Q: What surface does the binder cover? The target is a plastid lipid-associated protein/fibrillin conserved domain-containing protein from Synechococcales, or possibly one domain of it, and the binder is a 71-residue minibinder.

Target: MDPTLAGTPDAADLLRMEAISRRQGGAVEAAQLIGSWRLQRTWPRGSQRPADLASGLLRAFGARLVIEAPGPGEELAIRNSVQLGGVELTFAGQARLEGKRPLLLFRFERLRLALGPWRALDRALPQQLPFDQQRASGLPFFALIGGGVNQGWLAARGRGGGLALWTLDPADDRAHASA

Starting binder: MEELLKAAKKLAEEYAKKNPEAKELMDEIEEAVKKASGSDSEAVEIARILFAIAGLQYINMYSTGGVEDDN

In silico complex, binder last:
Amino acid sequence: MDPTLAGTPDAADLLRMEAISRRQGGAVEAAQLIGSWRLQRTWPRGSQRPADLASGLLRAFGARLVIEAPGPGEELAIRNSVQLGGVELTFAGQARLEGKRPLLLFRFERLRLALGPWRALDRALPQQLPFDQQRASGLPFFALIGGGVNQGWLAARGRGGGLALWTLDPADDRAHASA
Amino acid sequence: MEELLKAAKKLAEEYAKKNPEAKELMDEIEEAVKKASGSDSEAVEIARILFAIAGLQYINMYSTGGVEDDN
């Protein structure tokens, strides 16, 4: 048992909460998603058994999902990053919630690579349409599972059927006080 | 961490073989790292691994035609 996951749901809990979210909606609002979420565990499609190697790699390489409040008239900002040592790879883009589930639809629009203080690469990923005109059927999404965002965890089923669990990153919250 | 790096290197090799469109981006990342680091081969390898790890997350979560939208 991994002690860093104490107090978070297991796969059976997540499946029960997912079933409730499918029937009634997850009751997840955009404001609750704001923050930095460390990716802790993944499950492959159709499995209650976690992908232990992939989950360990994602944790070891600091995989995180950052969601930022929109400016006026803007969609949510979303970033997905991994890092080791001074090397950090970040995909950045836009996200929006749709439906009662809700689905967190997103699109990565920039790729950034940092080597310590140096930005080694920062390029656009080509897009054919504005994000608000791109249909949900053509976008990746996280189908959110309710019940955890007020408790510091976030879970979702991806469009591809995999299941993921994140925890709110206390180091990012504490960085404001301890920097 | 050494065993995780070995596993990650193997996954990066497999990812590049299975995803030829991703190889072009991986090559671009490698060239950018070489330019920024003075051809530090360890930094290049780490960047390749990070790209594969991000891709592993995407394959597991992003697949088109997922069943989740059916509730």
């Amino acid at each position: 048992m991994d002690p860093t996951l104490a107090g978070t749901p297991d796969a059976a809990d997540l499946l029960r909460m997912e079933a409730i979210s499918r029937r009634q909606g997850g009751a997840v609002e955009a404001a609750q998603l704001i923050g930095s979420w460390r990716l802790q565990r993944t499950w492959p499609r159709g499995s209650q058994r976690p992908a232990d190697l992939a989950s360990g790699l994602l944790r070891a390489f600091g995989a995180r999902l950052v969601i930022e409040a929109p400016g006026p008239g803007e969609e949510l900002a979303i970033r997905n990053s991994v890092q080791l040592g001074g090397v950090e790879l970040t995909f950045a883009g836009q996200a929006r919630l749709e439906g009662k589930r809700p689905l967190l639809l997103f699109r990565f629009e920039r790729l950034r690579l940092a080597l310590g203080p140096w930005r080694a690469l920062d390029r656009a990923l080509p897009q054919q349409l504005p994000f608000d005109q791109q249909r949900a059927s053509g976008l990746p999404f996280f189908a959110l599972i309710g019940g955890g965002v007020n408790q510091g965890w976030l879970a979702a089923r991806g469009r591809g059927g995999g299941l993921a669990l994140w925890t709110l990153d206390p180091a990012d919250d504490r960085a404001h006080a301890s920097a | 961490m050494e065993e995780l790096l070995k596993a990650a290197k193997k996954l990066a090799e497999e990812y590049a073989k299975k995803n030829p469109e991703a190889k072009e981006l991986m090559d671009e990342i490698e060239e950018a790292v070489k330019k920024a680091s003075g051809s530090d081969s360890e930094a290049v390898e780490i960047a390749r691994i990070l790209f594969a790890i991000a891709g592993l997350q995407y394959i597991n979560m992003y697949s088109t035609g997922g069943v989740e939208d059916d509730n």

A: A largely hydrophobic one. The binder's first helix lies against the target's Leu57, Ala60 and Phe61, its second against strand residues from Leu111 to Arg123, and its third runs from Leu84 past Leu89 to Phe142 and the Arg159 loop. All structures and outcomes here are computed, and none of these binders has been made or assayed. Each trial mutates the parent, meaning the best design so far.

Q: Ile29, in the binder's second helix, rests on the target's Leu111. How would Ile29 to Gly change the predicted interaction?

A: It would strengthen it, and the mutation is kept. Gly29 only grazes the target's Leu113 and Leu121, but binder Phe51 now reaches Leu111 and binder Glu28 reaches Leu121. Removing bulk probably lets these neighbors settle closer.

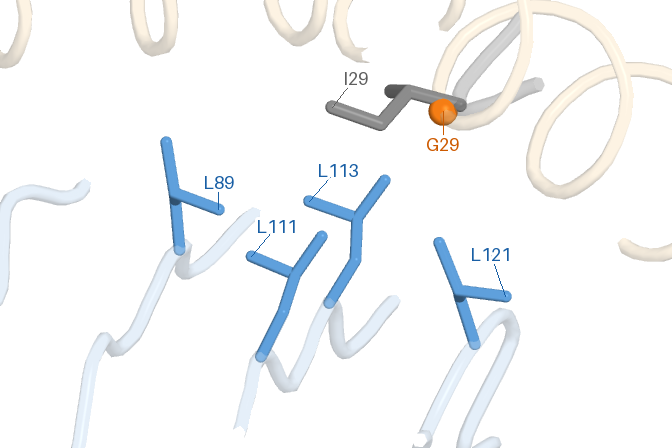
Ile29 to Gly near target Leu111, Leu113 and Leu121, with the old side chain gray, the new residue orange and the target blue. In every panel, a dashed line is a polar contact in that particular model; the text goes by what most predictions agree on, which may be fewer bonds.

Q: Binder Ala32 sits on the target's Ala120, while Ala47, in the third helix, skims Val87 and Leu113. True or false: Ala32 to Val with Ala47 to Glu changes predicted binding very little.

A: False; it deteriorates, so the parent stays. Val32 still meets Ala120, but binder Ala36 no longer does, and Glu47 presses against the target's Leu113. Either crowding or a charge beside a leucine could be responsible.

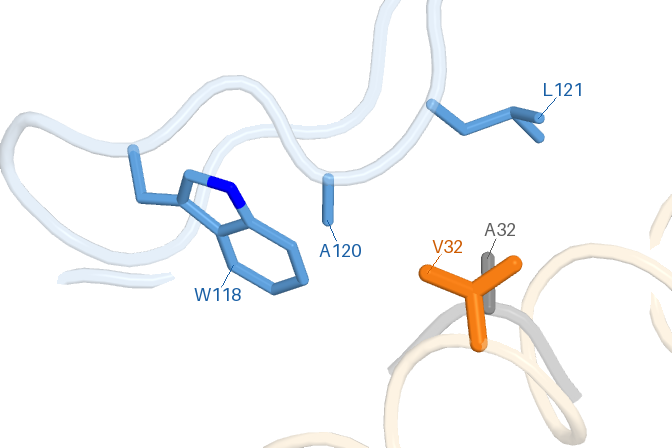
Ala32 to Val, with target Trp118, Ala120 and Leu121.

Q: Leu4, in the binder's first helix, touches the target's Leu57, and loop residue Ser63 brushes Arg159 and Gly160. Is the target expected to be bound less tightly after Leu4 to Tyr and Ser63 to Gln?

A: No, more tightly, and both carry forward. Tyr4 spreads across the target's Leu53, Gly56, Leu57 and Ala60, while Gln63 remains peripheral. A broad ring suits that helix face, though this trial cannot separate the two mutations.

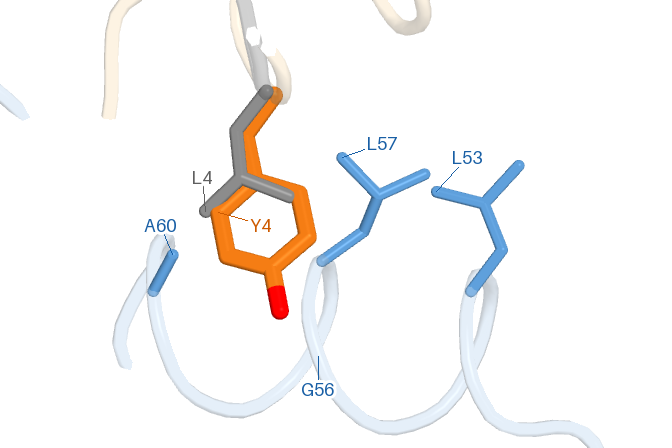
Leu4 to Tyr, with target Leu53, Gly56, Leu57 and Ala60.

Q: Binder Ile49, in the third helix, leans on the target's Phe61. Sort Ile49 to Met by prediction: stronger binder, weaker binder or no change.

A: Stronger binder, and it becomes the parent. Met49 touches the same Phe61, so the contacts do not explain the gain. Perhaps its flexible side chain fits the ring better.

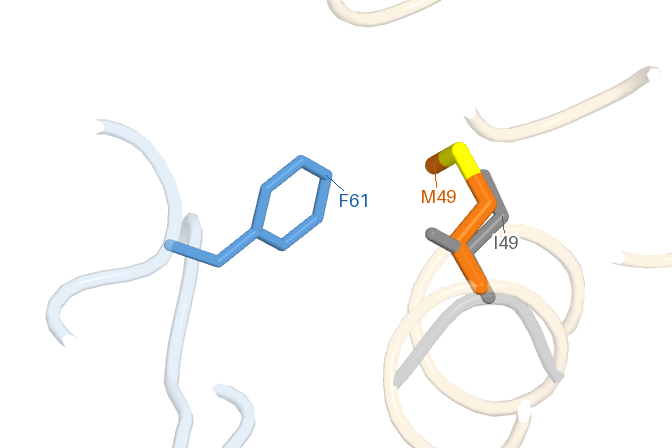
Ile49 to Met, with target Phe61.

Q: Tyr62 ends that helix, hydrogen-bonding to the target's Asn80 and contacting Phe106, Phe108 and Phe142. What would Tyr62 to Gln do to the modelled interaction?

A: Strengthen it, so Gln62 stays. It lies against the target's Phe106 and Pro140 and hydrogen-bonds to the backbone of Phe141 and Arg159. Binder Gln57 switches its hydrogen bond from Asn80 to Thr42, and binder Asn60 gains one to the Trp43 backbone. This polar network plausibly outweighs the lost aromatic packing.

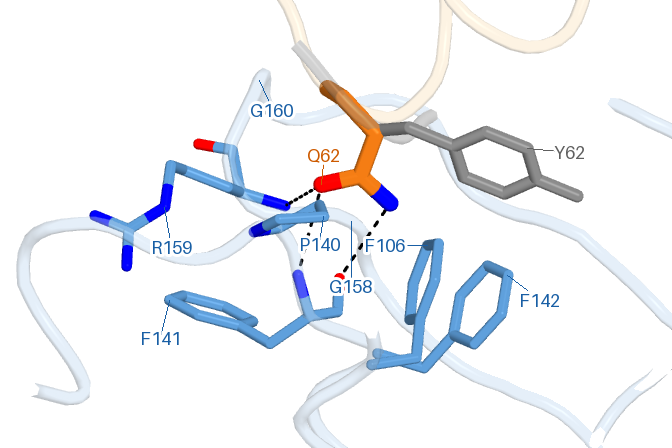
Tyr62 to Gln, with target Phe106, Pro140, Phe141 and Arg159.

Q: Binder Phe51, midway along the third helix, bridges the target's Leu89 and Leu111. True or false: Phe51 to Pro leaves predicted binding much the same.

A: False; it worsens, and the mutation is dropped. Pro51 keeps Leu89 but loses Leu111, and the binder's second helix sheds contacts with Leu115, Ala120 and Arg123. Proline probably lacks the reach, and may also strain the helix.

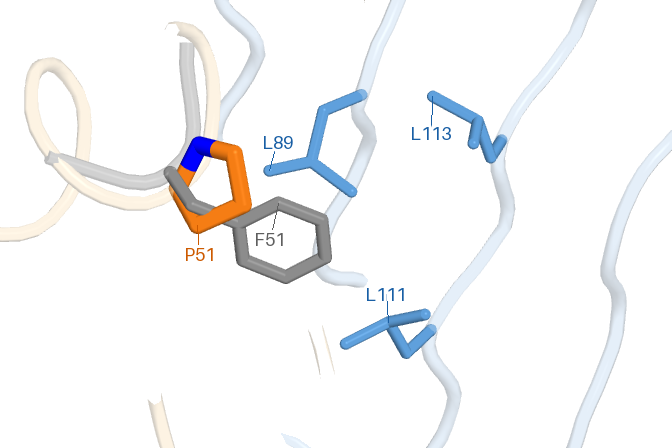
Phe51 to Pro, with target Leu89, Leu111 and Leu113.

Q: Binder Thr64, in the tail, only grazes the target's Arg45, Arg159 and Gly160. Will Thr64 to Asn loosen the modelled binding?

A: No, it is about equally tight, and the parent stands. Asn64 skims Arg45 and Gly160, so one small polar residue at the rim seems as good as the other.

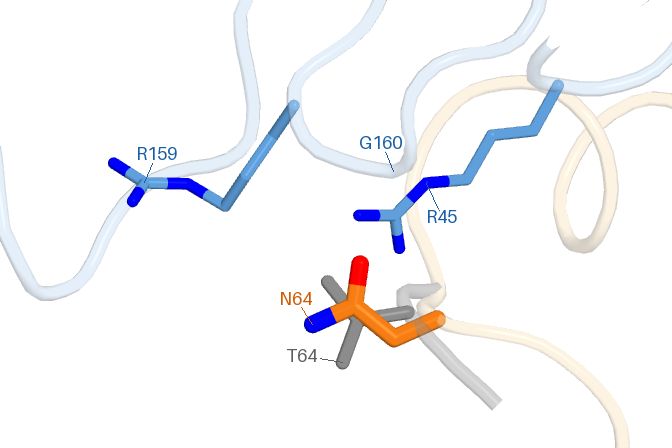
Thr64 to Asn, with target Arg45, Arg159 and Gly160.

Q: Back to binder Phe51, between the target's Leu89 and Leu111. Is Phe51 to Leu predicted to give a stronger binder, a weaker one or no change?

A: A far weaker one, so Phe51 remains. Leu51 also holds Leu89 without Leu111, and the binder shifts, separating its Met49 from the target's Phe61. Leucine is hydrophobic and comfortable in helices, which suggests that the ring's size and shape matter here.

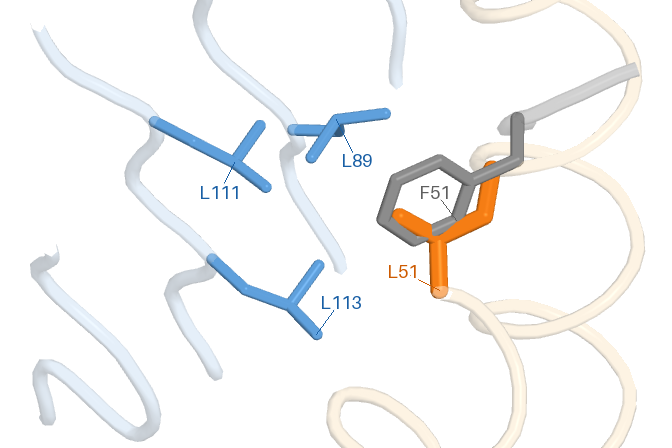
Phe51 to Leu, with target Leu89, Leu111 and Leu113.

Q: Ser41, at the start of the binder's third helix, has no lasting target contact. How would Ser41 to Pro affect the predicted interaction?

A: It likely wouldn't change it, and it is not adopted. Pro41 also stays clear of the target, and a helix's first turn generally tolerates proline.

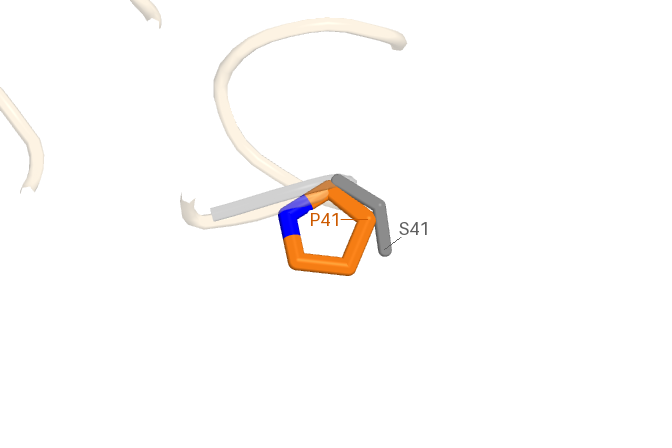
Ser41 to Pro, with no target residue near enough to draw.

Q: Binder Ala7, in the first helix, touches the target's Leu53, and Ala32 touches Ala120. True or false: Ala7 to Gly with Ala32 to Met makes little predicted difference.

A: False; binding deteriorates sharply, and both are discarded. The binder can no longer be placed reliably, so its new contacts are unknown. Glycine may loosen the first helix, or methionine may crowd a close fit.

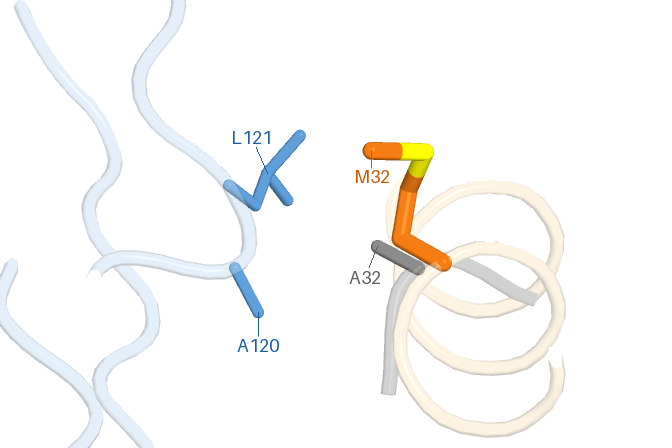
Ala32 to Met, with target Ala120 and Leu121.

Q: Met26, in the binder's second helix, makes no consistent target contact. Should we expect looser binding after Met26 to Val?

A: No, about the same, so the parent is retained. Val26 does not engage the target either, which probably explains the tolerance. Binder Phe51 picks up the target's Leu113 without evident benefit.

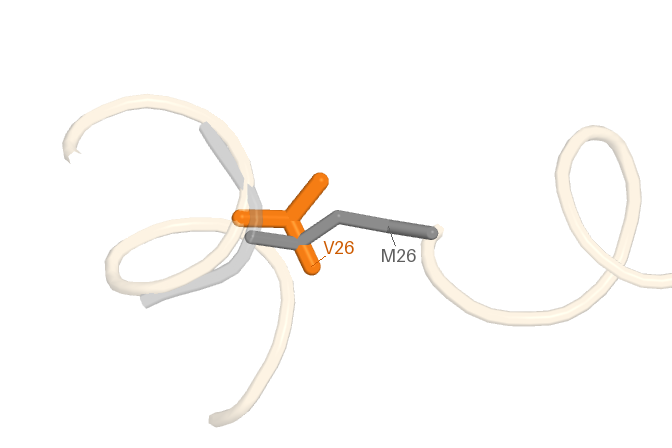
Met26 to Val, with no target residue close enough to show.

Q: Binder Leu50, in the third helix, nestles among the target's Phe61, Val82, Gln83, Val87, Glu88 and Leu89. Where do the predictions put Leu50 to Tyr: stronger, weaker or unchanged?

A: Much weaker, and Leu50 stays. No dependable binding arrangement emerges. The pocket probably has too little room for a rigid ring with a polar tip.

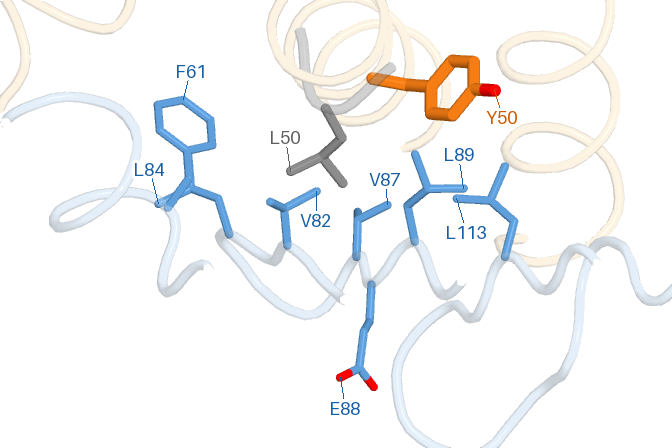
Leu50 to Tyr, overlaid on the parent's pose, with target Phe61, Val82, Val87 and Leu89.

Q: Binder Gln57 touches the target's Leu39 and Leu58 and hydrogen-bonds to Thr42, while Gln62 bonds to the backbone of Phe141 and Arg159. How would Gln57 to Leu with Gln62 to Met alter the modelled interaction?

A: They would weaken it, so neither is kept. Leu57 of the binder retains Leu39, and Met62 meets Phe106 and Phe108, but the glutamines' hydrogen bonds vanish, as do those from binder Asn60 to Trp43 and Gly162. Hydrophobic contact apparently cannot replace this network, though each mutation's share is unknown.

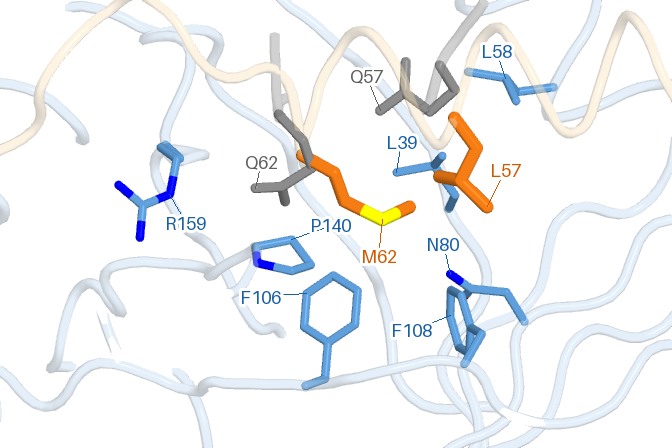
Gln57 to Leu and Gln62 to Met, with target Leu39, Leu58, Phe106 and Phe108.

Q: Binder Leu25, in the second helix, rests on the target's Leu111, and Ile46, in the third, on Leu84 and Val87. True or false: Leu25 to Ile with Ile46 to Tyr hardly moves predicted binding.

A: False; it falls steeply, and the parent holds. Ile25 only skims Leu111, Arg123 and Leu125, while Tyr46 keeps the old contacts and adds the target's Gly85. Binder Gln57 also loses its bond to Thr42. Isoleucine, branching near the backbone, may reach Leu111 less well.

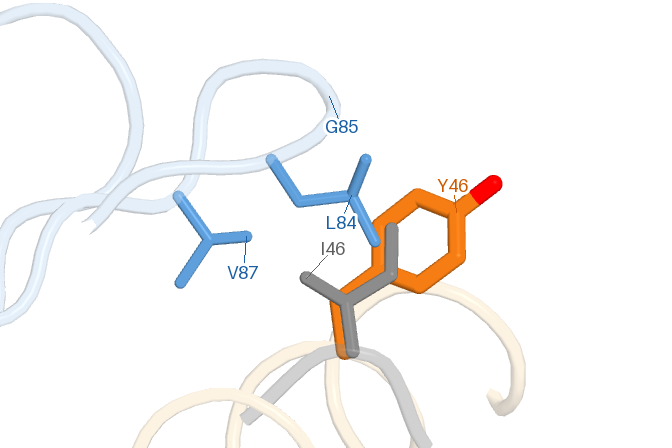
Ile46 to Tyr in the double mutant, with target Leu84, Gly85 and Val87.

Q: Does Ile46 to Tyr alone, against the target's Leu84 and Val87, make predicted binding less tight?

A: No, about equally tight, and it is not carried forward. Tyr46 again adds Gly85, while small gains and losses elsewhere seem to cancel. That points to Leu25 to Ile, alone or in combination, as the cause of the previous drop.

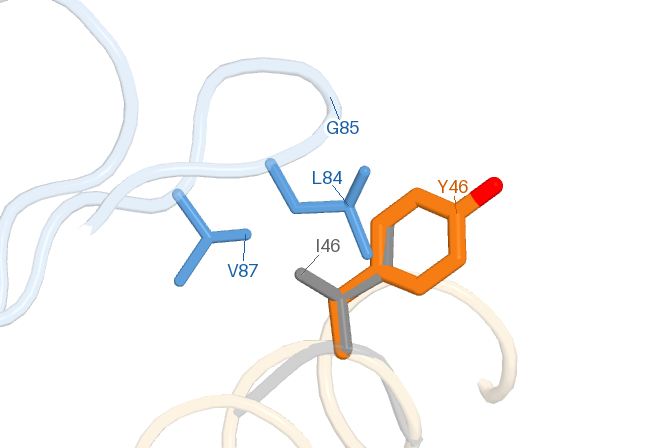
Ile46 to Tyr alone, with target Leu84, Gly85 and Val87.

Q: Gly65, in the binder's tail, has no regular target contact. Classify the prediction for Gly65 to Pro: stronger, weaker or no change.

A: No change to speak of, so Gly65 remains. Pro65 just brushes the target's Arg45, probably too lightly to matter.

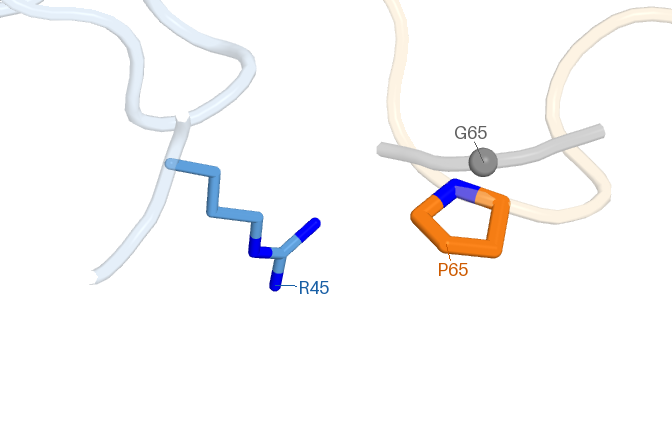
Gly65 to Pro, with target Arg45.

Q: Binder Met61, late in the third helix, reaches the target's Phe142, Gly158, Gly162, Leu163 and Ala164, and its backbone bonds to those of Arg159 and Gly160. What would Met61 to Val do to the predicted interaction?

A: Weaken it, so Met61 stays. Val61 keeps only Phe142 and the Gly160 bond, and binder Gln57 and Asn60 lose their bonds to Thr42. Valine seems too short for this recess.

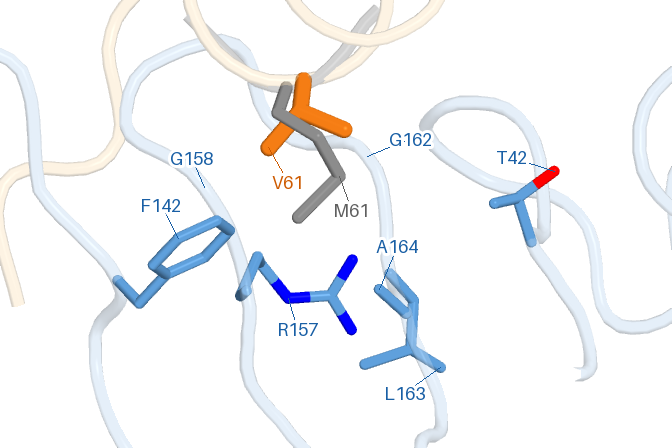
Met61 to Val, with target Thr42, Phe142, Gly162, Leu163 and Ala164.

Q: Which design comes out best overall?

A: The one carrying Leu4 to Tyr, Ile29 to Gly, Ile49 to Met, Tyr62 to Gln and Ser63 to Gln. It is predicted to bind far better than the starting design, with a confidently modelled interface.

Final binder: MEEYLKAAKKLAEEYAKKNPEAKELMDEGEEAVKKASGSDSEAVEIARMLFAIAGLQYINMQQTGGVEDDN

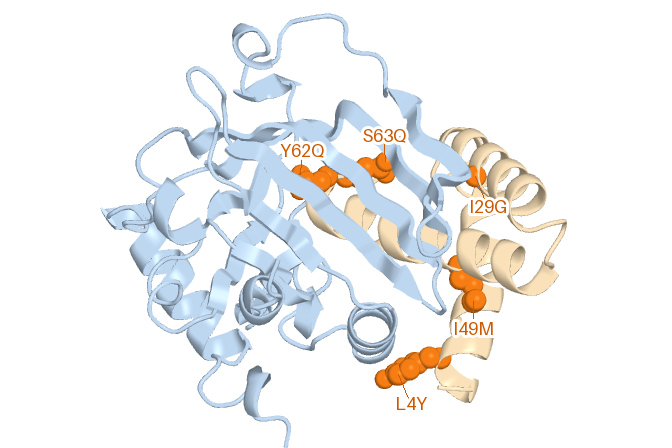
The final complex, with the target pale blue, the binder pale orange and the mutated side chains as orange spheres.

Q: What does this target want from a binder?

A: The predictions favor a closely fitted hydrophobic center on the binder's third helix: Leu50 in the pocket around the target's Val82, Phe51 spanning Leu89 and Leu111, and Met49 against Phe61. Further along, they favor a long Met61 beside the target's Phe142, with Gln57, Asn60 and Gln62 hydrogen-bonding to Thr42 and nearby backbone.

On the binder's flanks, they favor glycine over isoleucine at 29 and, less certainly because the evidence comes from paired mutations, tyrosine at 4, leucine at 25 and alanine at 32. The swaps at 26, 41, 46, 64 and 65 make little difference alone. The predictions argue against a bulky ring at 50, smaller residues at 51 or 61, and exchanging the glutamines at 57 and 62 together for hydrophobic side chains.